The target is an ArnR1-like winged helix-turn-helix domain-containing protein from a Candidatus Bathyarchaeota archaeon. Its binding site is a mostly helical surface on which hydrophobic side chains lie among polar and charged ones.

Target sequence: MEIDLDSLKKAKPRTKMQIYLDVLKVIKTEKYVKPTNLMYKSNLSWIPLKHILNVLIENKLVDCIGDRRKLYYLTDEGKKVLEALETAFQIYANLSRLK

Starting minibinder, 90 residues: SNPPEIARLLRELDEVQGKMSDLAEKMDEVWKKDLAIKAAAEASEGDDDAEAIREAMAEDQEEATRLFSKAVKQAFRFLEIREQLRKAMA

Folding the sequences together gives this model.
Amino acid sequence: MEIDLDSLKKAKPRTKMQIYLDVLKVIKTEKYVKPTNLMYKSNLSWIPLKHILNVLIENKLVDCIGDRRKLYYLTDEGKKVLEALETAFQIYANLSRLK
Amino acid sequence: SNPPEIARLLRELDEVQGKMSDLAEKMDEVWKKDLAIKAAAEASEGDDDAEAIREAMAEDQEEATRLFSKAVKQAFRFLEIREQLRKAMA
């Protein structure tokens, strides 16, 4: 029996927005997360993950504590923005039922 | 309740969601450029190519940051409209 590995490898990659949301969701779930665990659970290598973390920190959605062993966590604004982004893509059908 | 205000708020909510959808599409365009840059990096072996690749990645980083910052602004606007709608419907 032969499996077509090229078909499996052609699965559509995540969009950029999905990647940002995945990172935020992992941090939310873990509450305080090490960089290595964040890499594993978000399925990202360090360079792209560091890039995303810098964007999230610049927007004040994520912060970190520690000096040598950093732990990342969501700010209160980060929790609100994650909820808003997830809700906005889902809630549109619910709002169309307002009469 | 205030039907004209509710109608206005629903239109504004639709506009915010449309802007968020447009931003997601633009971020997907940046992602496609990242894939092309990655492919070029895998084919490259020179220091000159490495610097050009870093510059292209930095430009995509700035664009991704700009697009995401706009999405954050729209997410806050969405929350404002949702609260105003809740009050207008109470």
């Amino acid at each position: 029996m032969e499996i077509d590995l090229d078909s499996l490898k052609k699965a559509k990659p995540r969009t950029k927005m999905q990647i940002y949301l995945d990172v935020l969701k992992v941090i939310k779930t873990e509450k305080y997360v090490k960089p290595t665990n964040l890499m594993y659970k978000s399925n990202l290598s360090w360079i792209p993950l560091k890039h995303i973390l810098n964007v999230l920190i610049e927007n004040k959605l994520v912060d970190c504590i520690g000096d040598r062993r950093k732990l990342y966590y969501l700010t209160d604004e980060g929790k609100k923005v994650l909820e808003a982004l997830e809700t906005a893509f889902q809630i549109y059908a619910n709002l169309s039922r307002l009469k | 309740s205030n039907p004209p205000e509710i109608a206005r708020l629903l239109r504004e909510l639709d506009e915010v969601q449309g802007k968020m959808s447009d931003l997601a599409e633009k971020m997907d365009e940046v992602w496609k450029k990242d894939l092309a840059i990655k492919a070029a990096a895998e084919a490259s072996e020179g220091d000159d190519d490495a610097e050009a690749i870093r510059e292209a990645m930095a430009e995509d980083q700035e664009e991704a940051t700009r697009l995401f910052s706009k999405a954050v602004k729209q997410a806050f606007r969405f929350l404002e409209i949702r609260e105003q709608l809740r009050k207008a419907m109470a």

All structures and outcomes here are computed, so experiments might tell a different story.

The binder meets the target with two helices. On helix 1, M20 rests against target A88, and M27 against target K16, M17 and Y20. Helix 2 runs from Q61, beside target H51, to R82, which pairs with target E83. Each variant makes one or two swaps in the binder and is compared with the incumbent, the best design so far. Only a superior variant passes its swaps on.

The first variant combines A24R on helix 1 with L85P on helix 2, and is about level with the start by the score. Where alanine grazed target M17, arginine reaches target F89. Binder position 85 has no lasting contact in either form, though proline generally disturbs helices. Elsewhere, contacts form with target P13 and K16 while binder F78 leaves target T87 and A88, so gains and losses may cancel.

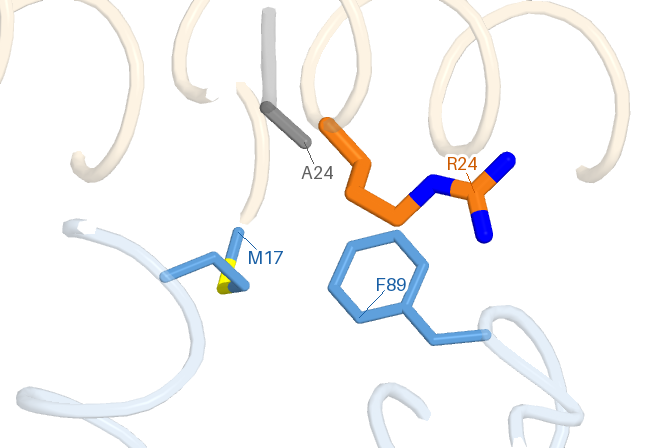
A24R is shown with target M17 and F89, the old side chain in gray, the new one in orange and target residues in blue. The close-ups each come from a single predicted structure, whose polar contacts are dashed; the text counts only contacts that most of the models share.

Pairing A75F with R82N on helix 2 gives a variant that is inferior by the score. In the incumbent, binder A75 sits against target L85 and binder R82 forms a salt bridge with target E83. The variant cannot be placed reliably on the target. Crowding by the ring and loss of the positive charge are both plausible causes, but they cannot be separated here.

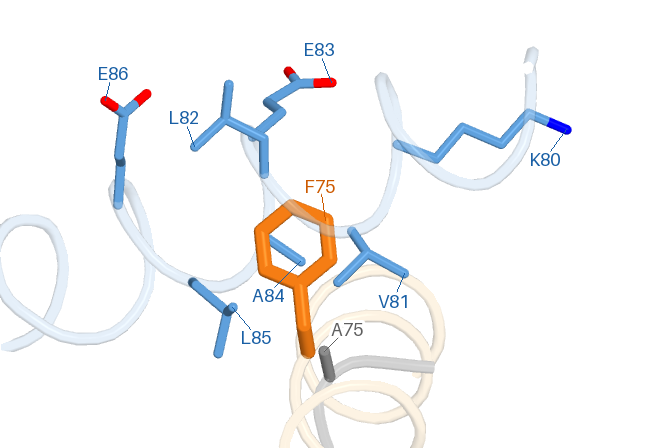
A75F is laid onto the earlier design's pose, beside target residues K80 through E86.

F68L, on helix 2, is inferior by the score. The binder's phenylalanine spans a hydrophobic patch made of target Y20, V55, L56 and L61, and with leucine the modelled binding arrangement becomes uncertain. Leucine is hydrophobic too, but its shorter, branched side chain may fit the patch poorly.

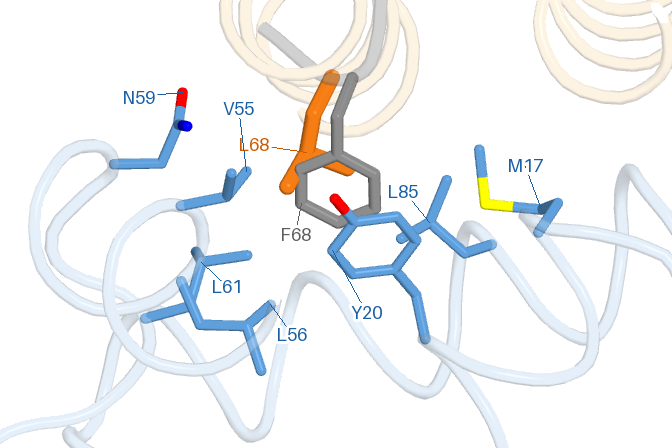
F68L is shown among target residues including Y20, V55, L56 and L61.

With F68I and S69T together, the design is inferior by the score. The original residues supply that hydrophobic packing and a hydrogen bond to target N59, whereas the variant has no dependable pose. Both new side chains branch next to the backbone, which helices tend to disfavor, although neither swap can be blamed alone.

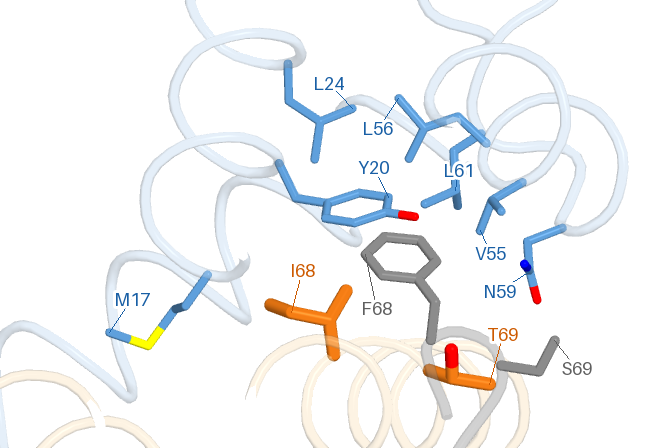
F68I and S69T appear with target residues including Y20, V55, L56, N59 and L61.

A variant carrying F68M and F76L, both on helix 2, is superior by the score. Binder M68 keeps target Y20 and V55 and touches N59 in place of L56 and L61. Binder L76 retains target V81 but releases E77. Target N59 now hydrogen-bonds to the backbone of binder T65 and S69 instead of the serine side chain. Flexible, unbranched methionine may adapt to the patch as leucine and isoleucine cannot, but the gain could also come from F76L. Both swaps enter the incumbent.

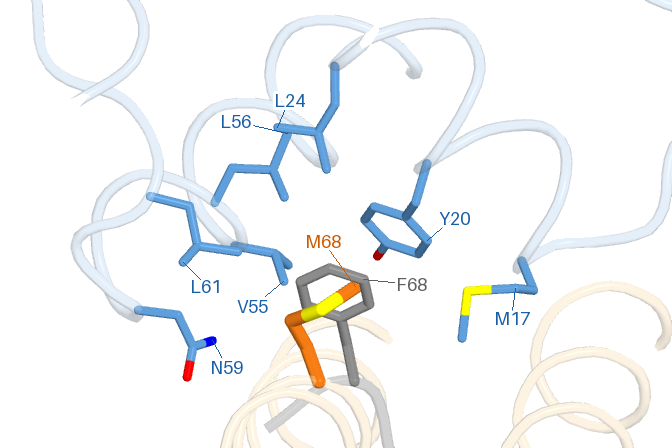
F68M is shown with nearby target residues, including M17, Y20, V55 and N59.

A75V is far inferior by the score. Valine touches target V81 and A84 as well as the L85 that alanine reached, but neighboring binder L76 loses its hold on target V81. The helices probably approach so closely here that even a little extra bulk disturbs their fit. A side chain can thus gain contacts while the design as a whole suffers.

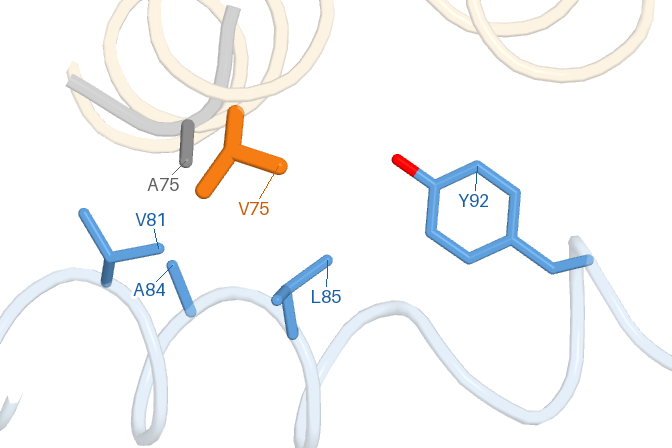
A75V is shown with target V81, A84, L85 and Y92.

On helix 1, Q17I proves superior by the score. The glutamine has no persistent partner, while isoleucine lies against target I91 and Y92. Covering these hydrophobic side chains with a nonpolar residue probably extends the interface usefully, and the swap is carried forward.

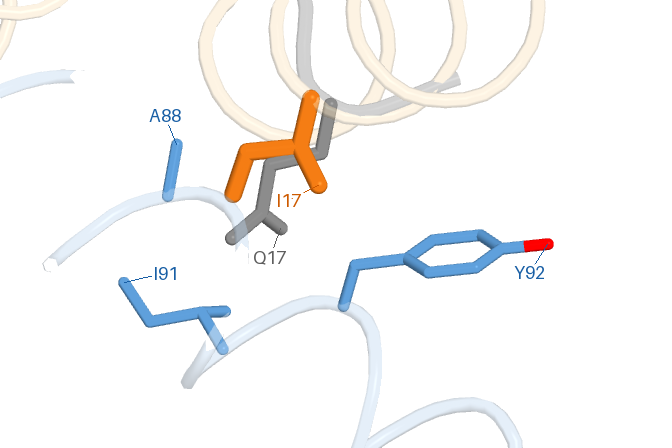
Q17I appears beside target A88, I91 and Y92.

Shortening a helix 2 side chain with Q61N makes the design inferior by the score. Glutamine both rests on target H51 and hydrogen-bonds to it, but asparagine only brushes target H51, N54 and V55. The amide is the same, so the missing methylene suggests a problem of reach. A hydrogen bond from binder D28 to the backbone of target K16 also disappears.

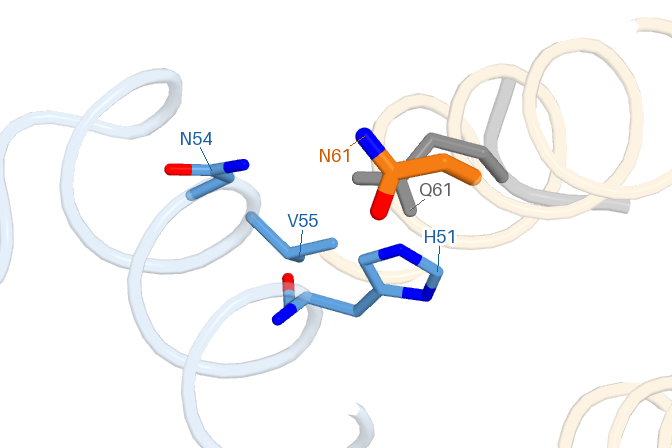
Q61N is shown with target H51, N54 and V55.

F78L, on helix 2, leaves the score essentially unchanged. The ring touches target A84, T87, A88 and I91, of which leucine keeps T87 and A88. Farther away, binder M57 gains contact with target H51. Position 78 seems to tolerate a smaller hydrophobic residue, but the incumbent stays.

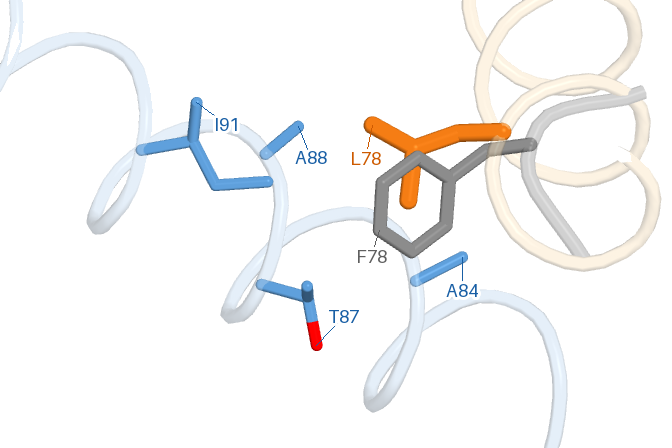
F78L is shown against target A84, T87, A88 and I91.

The helix 1 swap D28L is far inferior by the score. Aspartate lies against target T15 and accepts a hydrogen bond from the backbone of target K16. Leucine's side chain cannot make that bond, and no trustworthy pose emerges. This suggests that the target's backbone needs a polar partner here.

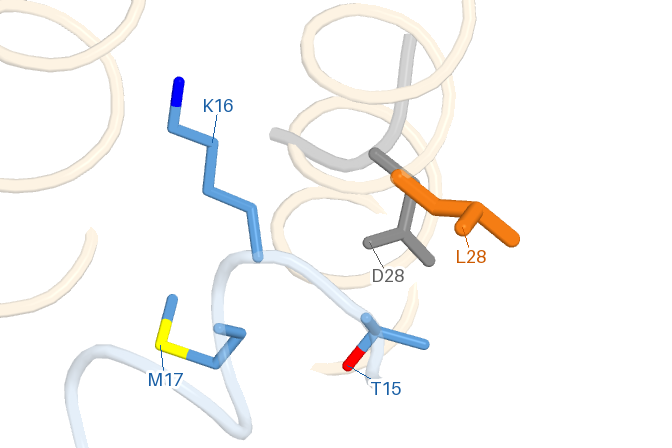
D28L appears with target T15, K16 and M17.

Farther along helix 1, K38Y is far superior by the score. Lysine makes no lasting contact, whereas tyrosine settles against target I47, P48 and H51. An aromatic ring offers a broad face to aliphatic, proline and histidine side chains, which probably accounts for the gain. This variant becomes the incumbent.

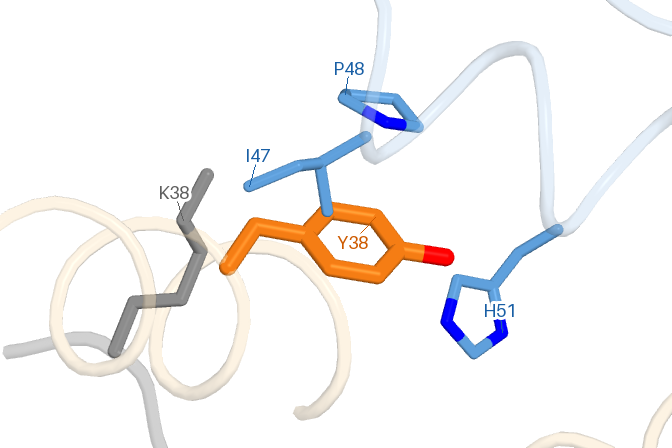
K38Y is shown with target I47, P48 and H51, with the old binder laid onto the new pose.

Together, A75I and L79Y on helix 2 are inferior by the score. Like valine, isoleucine adds target V81 and A84 to the contact with L85. Tyrosine keeps leucine's contact with target A84 but not with K80. Binder M20, V72 and F78 lose target L85, V81 and A84, respectively. The pattern again fits crowding at position 75, though the tyrosine may contribute.

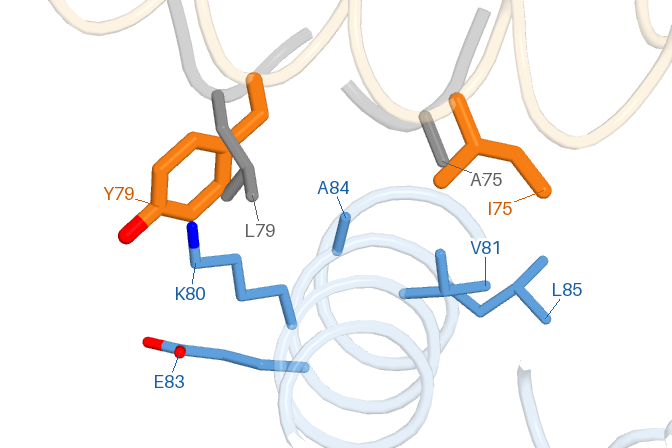
A75I and L79Y are shown with target K80, V81, E83, A84 and L85.

M20H and Q61H put a histidine on each helix, and the result is inferior by the score. In the incumbent, binder M20 lies on target L85, A88 and F89; histidine keeps only F89 and adds target M17. Binder H61 keeps target N54, adds V55 and E58, and hydrogen-bonds to E58 instead of H51. Either a polar ring on a hydrophobic patch or the exchanged hydrogen bond could be responsible.

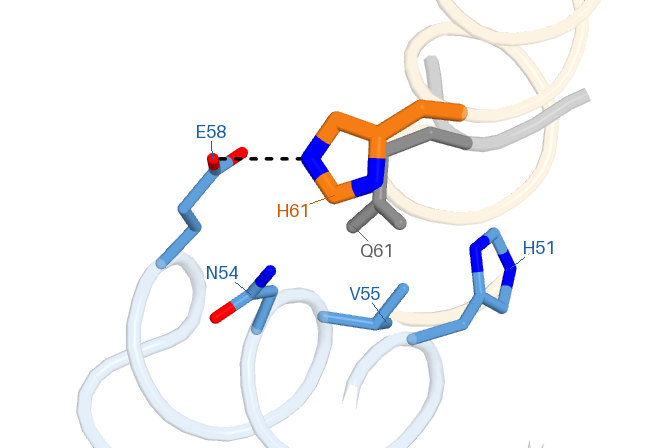
Q61H appears with target H51, N54, V55 and E58.

The helix 2 pair M57S and L79K is inferior by the score. Serine gives up methionine's contact with target H51. Lysine trades leucine's packing against target K80 and A84 for a salt bridge to target E83, while binder R82 loses its own bridge to that glutamate and touches target T87. One ion pair merely replaces another, so the lost packing may go uncompensated.

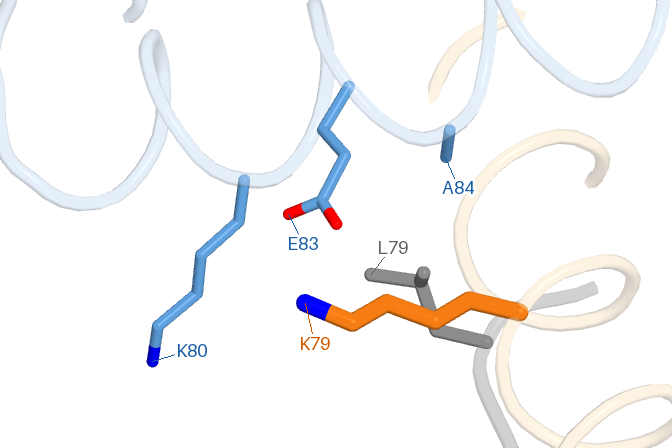
L79K is shown beside target K80, E83 and A84.

By the score, D60V on helix 2 is inferior to the incumbent. Neither residue holds a contact with the target, although binder Y38 loses touch with target H51. The contacts offer no direct explanation.

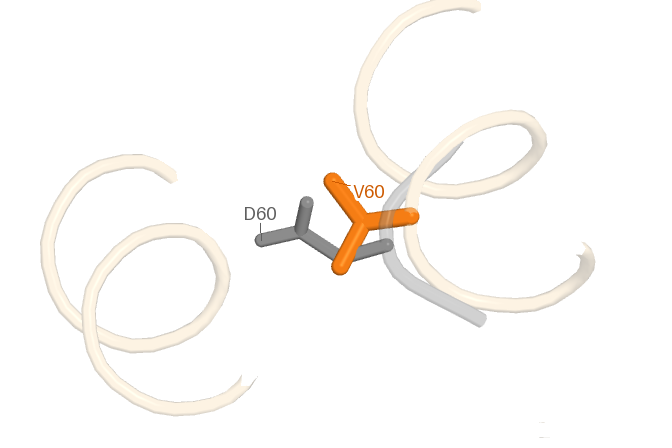
D60V is shown with no target residue close enough to be drawn.

A64R, on the same helix, is far inferior by the score. Alanine only skims target Y20 and V55. Arginine lies against target H51 and hydrogen-bonds to it, but also brings its positive charge close to target K16. Repulsion, perhaps with crowding, appears to outweigh the added contacts.

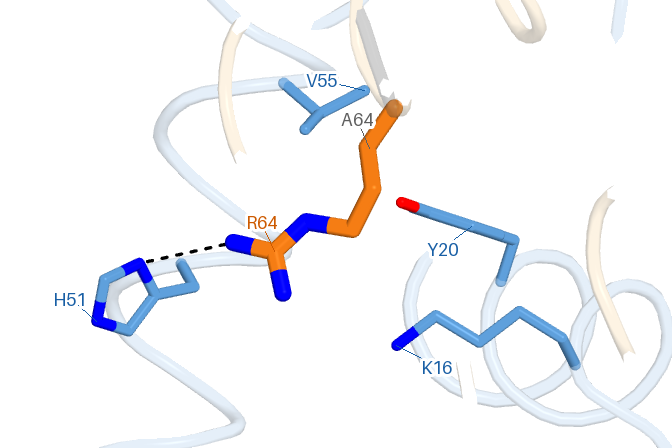
A64R is shown among target K16, Y20, H51 and V55.

With D34F on helix 1, the variant is superior by the score. Aspartate's salt bridge to target K16 goes, and the ring joins binder Y38 on the patch formed by target I47, P48 and H51. Target K16 changes partners, leaving binder M27, D28 and W31 for contact with binder A24 and a hydrogen bond to binder S21. Fuller aromatic cover, helped by this rearrangement, seems worth more than the old ion pair. The swap is kept.

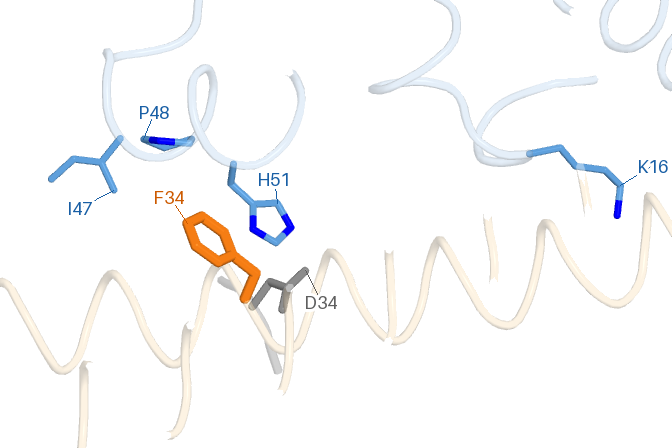
D34F appears with target K16, I47, P48 and H51.

I81T, on helix 2, is roughly even with the incumbent by the score. Neither side chain engages the target steadily, which fits a neutral outcome, though binder A75 loses its contact with target L85. The swap is not retained.

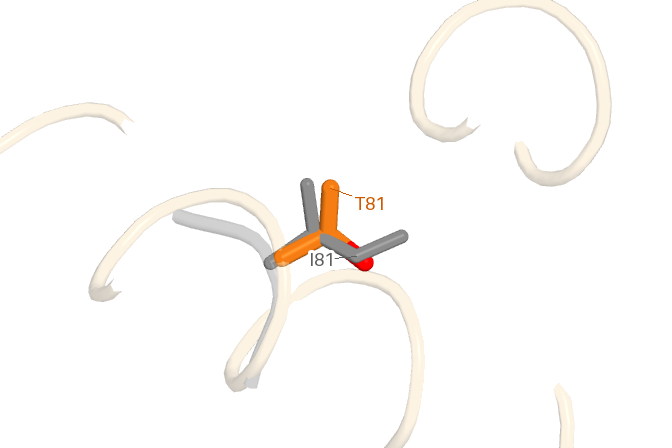
I81T is shown without target residues, as none is near enough to draw.

The best design overall carries Q17I, D34F, K38Y, F68M and F76L. It is far superior to the start by the score, and its interface is predicted with confidence.

Final sequence: SNPPEIARLLRELDEVIGKMSDLAEKMDEVWKKFLAIYAAAEASEGDDDAEAIREAMAEDQEEATRLMSKAVKQALRFLEIREQLRKAMA

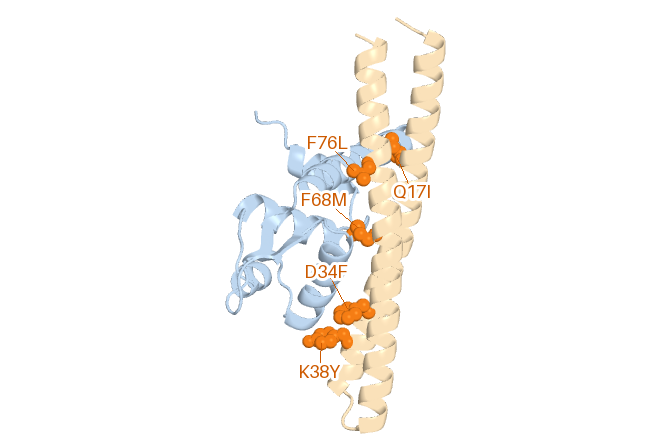
The whole final complex is shown with the target in pale blue, the binder in pale orange and side chains that differ from the start as orange spheres.

Against this target, the predictions favor hydrophobic cover at both ends of the site. That means aromatic rings at binder positions 34 and 38 over target I47 and P48, next to binder W31, and isoleucine at position 17 against target I91 and Y92. In between, they favor methionine at 68 against target Y20 and V55, a choice tested only together with leucine at 76. Binder positions 20, 78 and 79 appear best left hydrophobic, with either phenylalanine or leucine serving at 78.

The favored polar residues have the reach and chemistry to meet particular partners. In the final model, binder D28 hydrogen-bonds to the backbone of target M17, binder Q61 reaches target H51 and N54, and binder E25 and R82 pair with target K16 and E83. The predictions argue against anything larger than alanine at binder position 75, branched aliphatic residues at 68, a shorter amide at 61, a nonpolar residue at 28, and a long, positively charged side chain at 64, close to target K16.